# Pairing a minibinder with a bacterial YncE family protein

This site on a bacterial YncE family protein poses a mixed chemical problem: it offers backbone hydrogen bonds along a strand, hydrophobic side chains to cover, and both acidic and basic groups to accommodate. An 81-residue minibinder was varied against it, with each variant compared with the current lead, initially the starting design. All structures and outcomes here were predicted by a model, and none was measured.

Target sequence: MYAQSLFKIDIDAGTSELVMNTTLRPRHLNVTEDGKTLYMTVSSANTIYKIDTETDEIVDEVSPGLEPRSVTLSPDETALYVVNYNEATVSKIRTSDMTVIQKVNVDADPIGIDYDPVTNTVWVACYNGAIYVFDDQSTPL

Starting binder: SIKKLYLILDDDDDDDDEEEEEEEEEAIEAFLAFLDSLSPSKREKILKVIGQIANNDGSSQISSIEFLKKHARAYLILDNN

Here is the predicted structure of the unmutated complex.
């Protein structure tokens, strides 16, 4: 029932639905502001799935790098940024067609990523405690 | 407002990567804090649902909190406002 799975729980109704068995290790989620599109990293599949939340179906996917983990969206939701843990890279993905449009090296095992919309910077946290900050508008990630 | 919760579960207890263990602990702590932020009625409903997932036919001896600590990997909340 619950081996490597994604569930949806309706908090007000107190009900649940199995959305899918991923069969490989799902790690992180992100969602558009309107709640209609969900992104899920499955690290051991080296894949990010794009999921329609009304149908709960996979509508697209991308292979961003090795062992993707944490993922964040740009404020206009045209780009995803994902850490590739087993590759020590960060990928920038165009969400309209799920295409890797940039990939940059980081030093150390990246585990967390977030977008700061005030400064338009991407922040990457690494296992050793290092924090990398990339300017989204002026240089490749 | 209507809220929906997406929850990732993984039943592989043999994942002994120290970096993954730290990420799992942080995600679990955040989820438990989220549950504590809900009204007691909503929290009880969600824990009952999670207990049903964990026990499938009501024969299991694992509590909902123990199940979450072992198997939850990430969560995300949708607010339908």

Mutations are always in the binder, and target residues are labelled as such.

## 1. L7I/I46V

L7, in the first strand, made a backbone hydrogen bond with target F7, while I46, in the second helix, rested against target I11. The model indicated that L7I/I46V left the interface about as strong, and the lead was unchanged. I7 kept the hydrogen bond and added side-chain contact with target F7, and V46 still reached target I11. These similar hydrophobic residues apparently did much the same job.

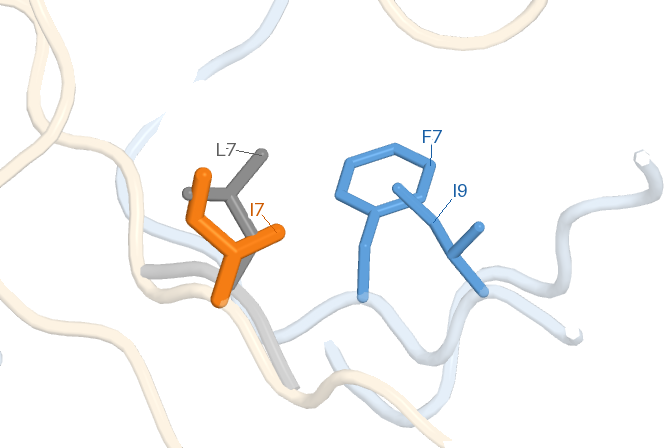
L7I beside target F7 and I9, with the old side chain gray, the new one orange and target residues blue. These views use one predicted model apiece and draw its polar contacts as dashes; only those that persist from model to model count as bonds in the text.

## 2. Y6V

Y6, in the first strand, lay against target L6, K8, L38 and T53 and hydrogen-bonded to target D56. The model returned severely impaired binding for Y6V, which was dropped. The variant could not be placed reliably on the target. Valine lacks both the broad ring and the hydroxyl, so it probably could not replace either the packing or the hydrogen bond.

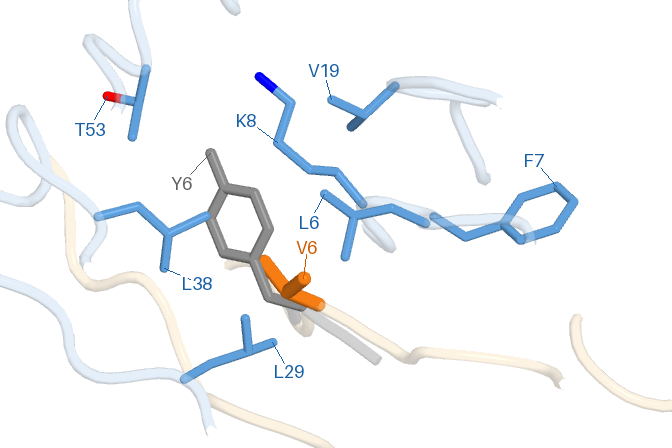
Y6V among target L6, F7, K8, L38 and T53.

## 3. D15G

D15, in the acidic loop after the first strand, formed a salt bridge with target R25. Predicted binding after D15G was about the same, and the lead stood. Glycine made no lasting target contact. Binder D10 and E20 also paired with target R25 in the lead, which may have made this charge redundant.

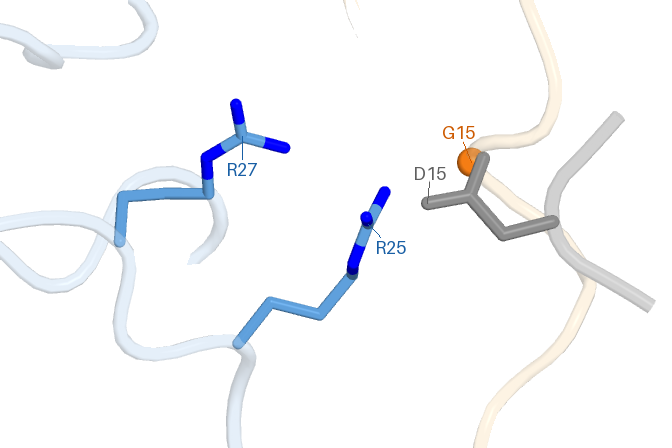
D15G near target R25 and R27.

## 4. E19R/L78I

E19, in the first helix, hydrogen-bonded to target Y85 and touched target Y127, but sat near the like charge of target D109. L78, in the second strand, contacted target V31. Under E19R/L78I, predicted affinity held steady, and neither mutation was kept. R19 retained the hydrogen bond and paired with target D109, while I78 touched target V31 and G35. Binder D17 lost its salt bridge to target R69, so gains and losses may have cancelled.

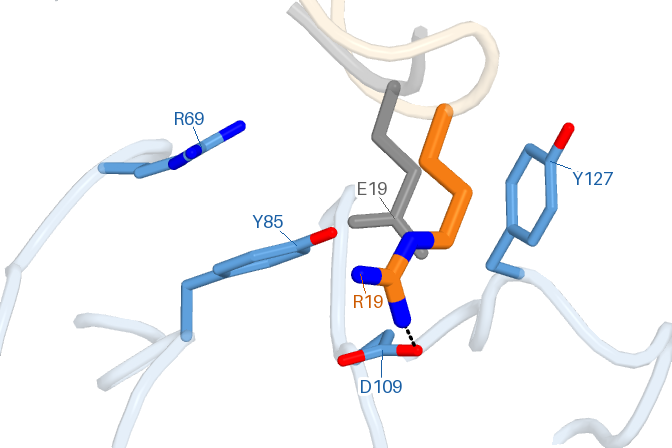
E19R with target R69, Y85, D109 and Y127.

## 5. I53P

I53, in the second helix, leaned on target F7. The I53P variant's predicted engagement with the target faded sharply, and it was discarded. No trustworthy binding mode emerged. Proline cannot donate a backbone hydrogen bond, so it probably distorted the helix as well as removing a hydrophobic contact.

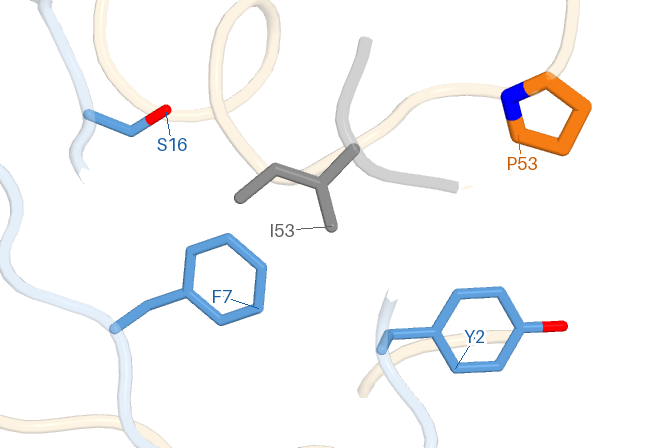
I53P, overlaid on the lead's pose, with target Y2, F7 and S16.

## 6. E19V/K45Y

E19 contacted target Y85 and Y127. K45, in the second helix, hydrogen-bonded to the backbone of target D12 and touched target G14. Applied to this binder, E19V/K45Y was predicted to be detrimental to binding and was not kept. Its placement on the target was uncertain. Valine cannot make the side-chain hydrogen bond shared by glutamate and arginine at position 19, and tyrosine lacks lysine's flexible amine, so either mutation could have been responsible.

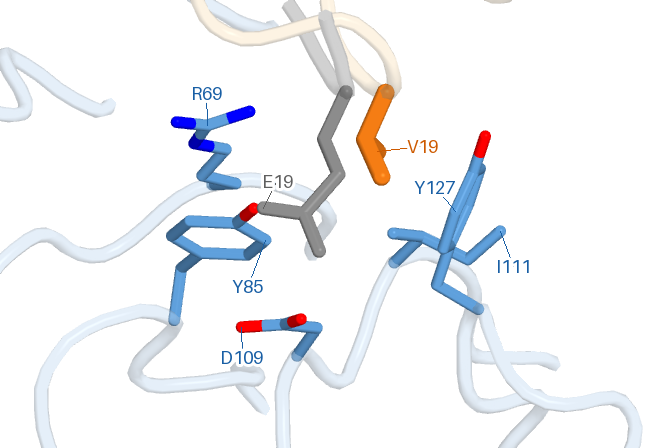
E19V near target R69, Y85, D109, I111 and Y127.

## 7. K4A/L5D

In the first strand, K4 touched target K8, while L5 covered target I9 and I11 and paired with the backbone of the former. The model indicated that K4A/L5D greatly weakened the interface, so the lead remained. The complex had no dependable arrangement. Placing a carboxylate against isoleucines was a plausible cause, although neither mutation was tested alone.

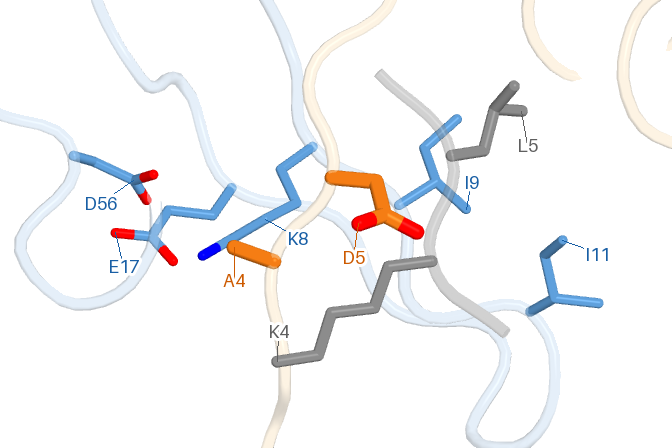
K4A/L5D, overlaid on the lead's pose, with target K8, I9 and I11.

## 8. K42R/A74N

K42, in the second helix, formed a salt bridge with target D12. A74, in the second strand, only grazed target R27 and H28. The model returned improved binding for K42R/A74N, which became the current lead. R42 kept the salt bridge and also lay against target I11, while N74 hydrogen-bonded to the backbone of target R27. Arginine's reach, asparagine's amide or both may have helped.

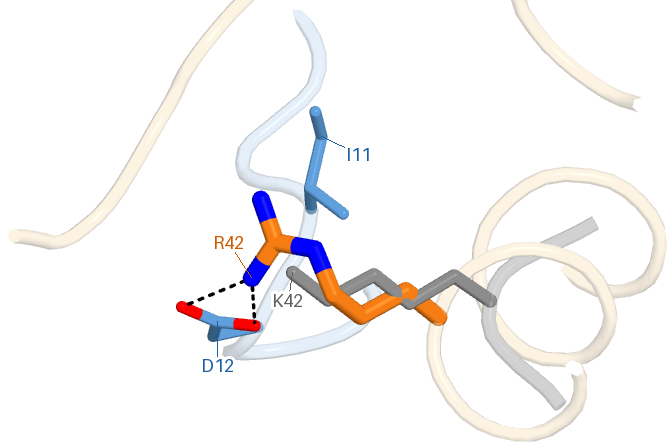
K42R beside target I11 and D12.

## 9. A54L

A54, in the second helix, had no persistent contact with the target. Predicted binding after A54L was much weaker, and alanine was retained. Leucine made no lasting contact either, and binder D17 lost its salt bridge to target R69. The contacts did not explain so large a drop, but the bulkier residue may have crowded the binder's own fold.

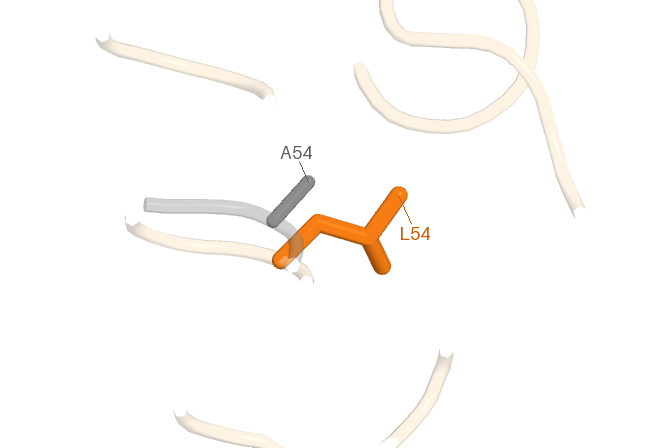
A54L, with no target residue close enough to be drawn.

## 10. L9W

L9, in the first strand, paired with the backbone of target S5 and rested on target F7. Under L9W, predicted affinity held steady, leaving the lead in place. Tryptophan preserved both interactions. The position seemed to have room for a large ring without rewarding it.

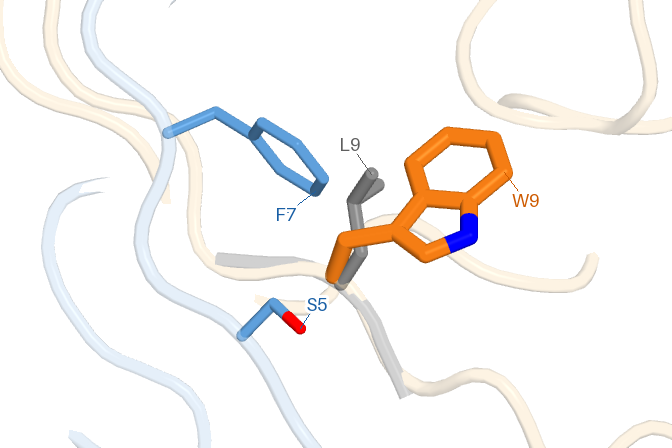
L9W beside target S5 and F7.

## 11. I46V

I46 sat against target I11. The I46V variant's predicted engagement with the target intensified, and it became the current lead. V46 kept that contact, while binder E24 gained a salt bridge with target R27 and binder L76 reached target L38. The smaller side chain may have let the binder settle differently. Variant 1 had shown no gain from I46V, but it also carried L7I and lacked K42R/A74N, so the benefit may depend on context.

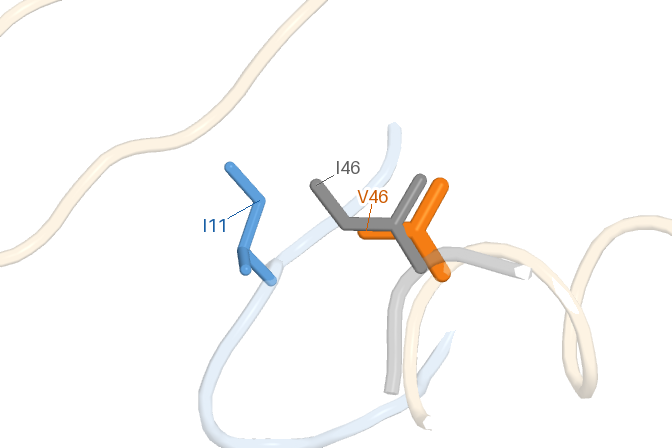
I46V against target I11.

## 12. L9I

L9 still lay on target F7 and hydrogen-bonded to the backbone of target S5. Applied to this binder, L9I was predicted to be neutral for binding and was not adopted. Isoleucine maintained both interactions. Together with L9W, this suggested that the exact hydrophobic shape mattered little here.

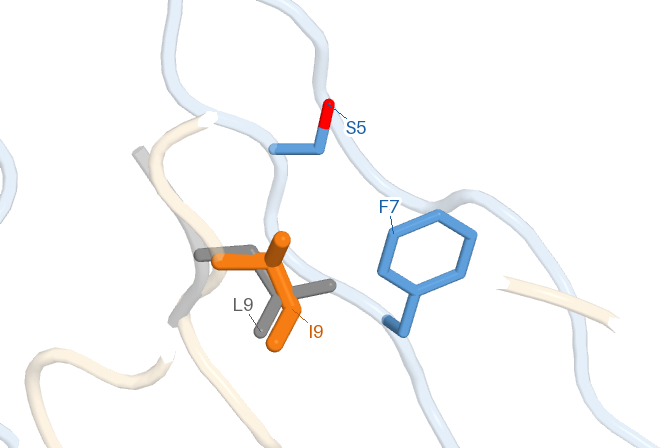
L9I with target S5 and F7.

## 13. L5I

L5 covered target I9 and I11 and made a backbone hydrogen bond to the former. The model indicated that L5I left the interface about as strong, and leucine stayed. I5 kept the hydrogen bond and the contact with target I11 but no longer packed against target I9. Binder K4 gained a salt bridge with target D10. Isoleucine suits strands and preserves hydrophobic character, which probably explained the tolerance.

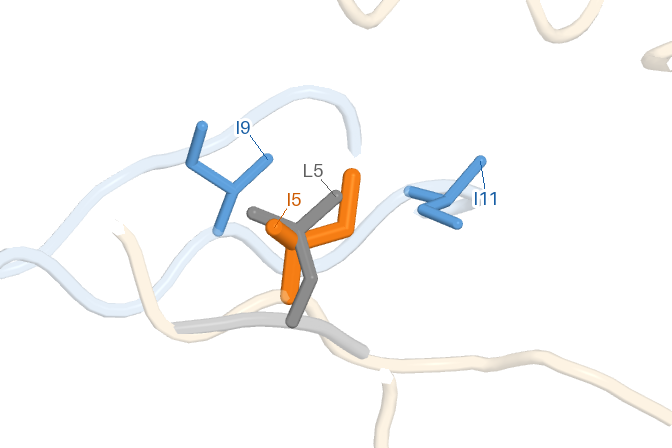
L5I next to target I9 and I11.

## 14. V49A

V49, in the second helix, contacted target I9, G14, T15 and S16. The model returned essentially unaltered binding for V49A, and the lead did not change. Alanine lost contact with target I9 but made a backbone hydrogen bond to target S16. Binder I50 now touched target I9 and binder I53 touched target S16, so neighbours may have compensated for the lost bulk.

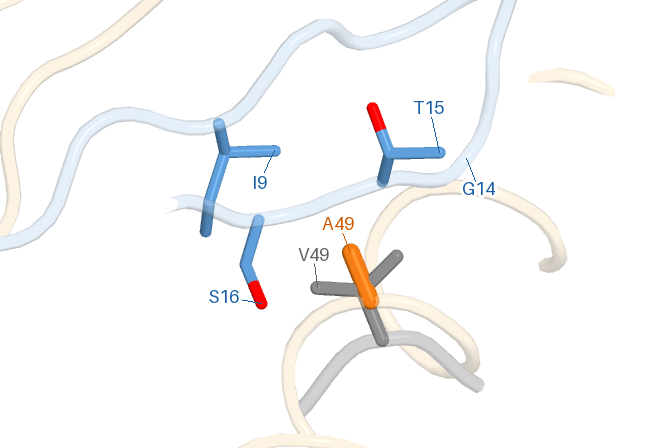
V49A facing target I9, G14, T15 and S16.

## 15. F34N/V49A

F34, in the first helix, only brushed target I11, while V49 lay across target I9 and G14 to S16. Predicted binding after F34N/V49A was much weaker, and both mutations were dropped. N34 had no stable target contact, while A49 still touched target I9, G14 and T15. Because V49A alone was neutral in the same lead, the loss pointed to F34N or to the combination. The phenylalanine may support the binder's hydrophobic core.

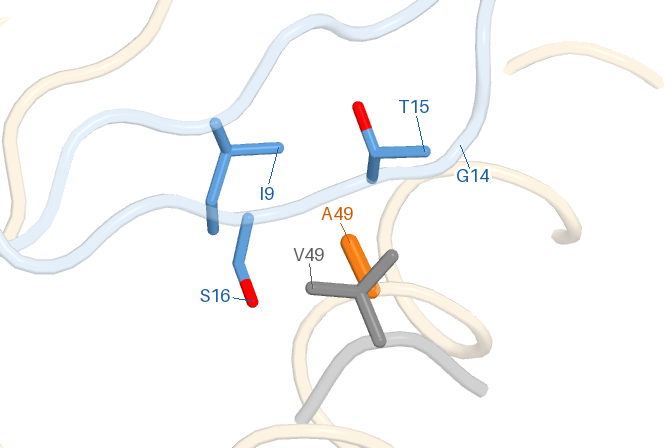
V49A with target I9, G14, T15 and S16.

## 16. E24N

E24, in the first helix, formed a salt bridge with target R27. Under E24N, predicted affinity went up, and this variant became the current lead. Asparagine made no lasting target contact. Target R27 also lost binder E20 as a partner, but paired with binder D10 and touched binder R73. Removing a charge from this very acidic region may have eased internal repulsion and allowed a better arrangement around the arginine.

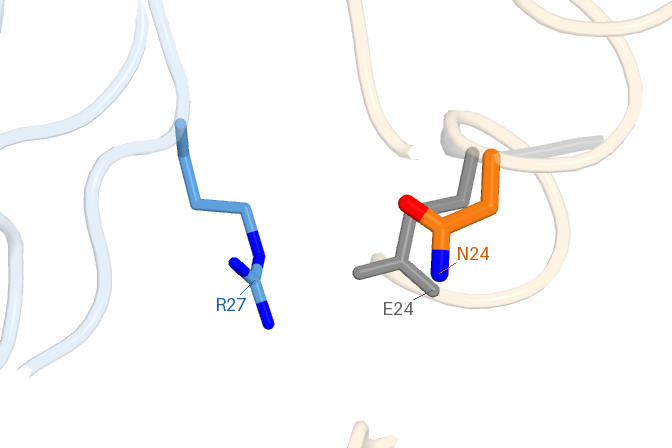
E24N near target R27.

## 17. S64P

S64, in the third helix, made no sustained contact with the target. The S64P variant's predicted engagement remained steady, and serine was kept. Proline also stayed clear of the target, although binder D57 lost contact with target M1. Any local backbone change apparently mattered little to the interface.

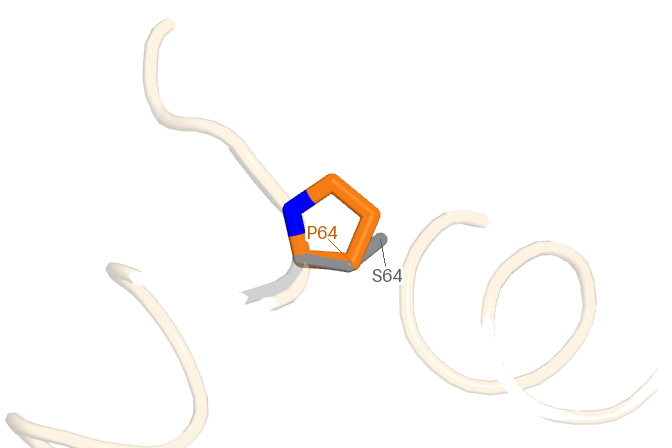
S64P, with no target residue near enough to be shown.

## The final design and what the target wants

The best design was variant 16, carrying E24N/K42R/I46V/A74N. It was predicted to bind far better than the starting design, with a confidently modelled interface.

Final binder: SIKKLYLILDDDDDDDDEEEEEENEEAIEAFLAFLDSLSPSRREKVLKVIGQIANNDGSSQISSIEFLKKHARNYLILDNN

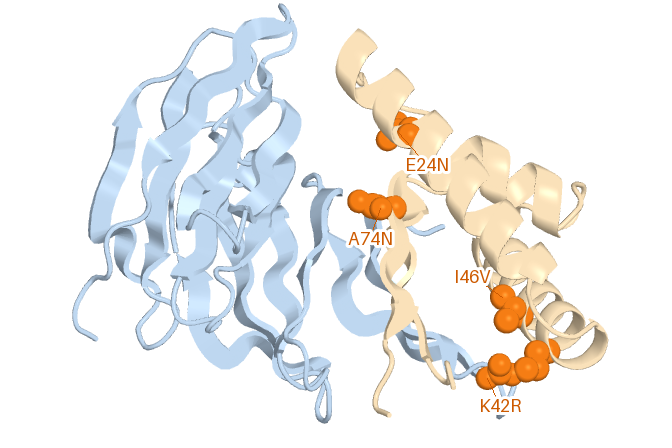
The final complex, with the target pale blue, the binder pale orange and side chains that differ from the start as orange spheres.

The predictions favor a binder whose first strand pairs with the target backbone from A3 to I11. That strand needs the ring and hydroxyl of Y6, which valine could not replace, and does well with hydrophobic residues of varied shape at positions 5, 7 and 9.

Alongside it, the favored second helix places R42 and K45 by target D12, a compact V46 on target I11, valine or alanine at position 49, and I53 on target F7. The second strand offers N74 to the backbone of target R27 and L76 to the patch around target L29, V31 and L38. Acidic residues, including binder D10, D14, D16, D17 and E20, meet target R25, R27 and R69. Not every salt bridge counts, however: D15 was dispensable, and position 24 fared better with a neutral amide.

The predictions argue against shrinking Y6, putting proline at position 53, enlarging A54 and probably making F34 polar, even though the last two positions hardly meet the target. They also disfavor K4A/L5D and E19V/K45Y, whose effects are known only as pairs.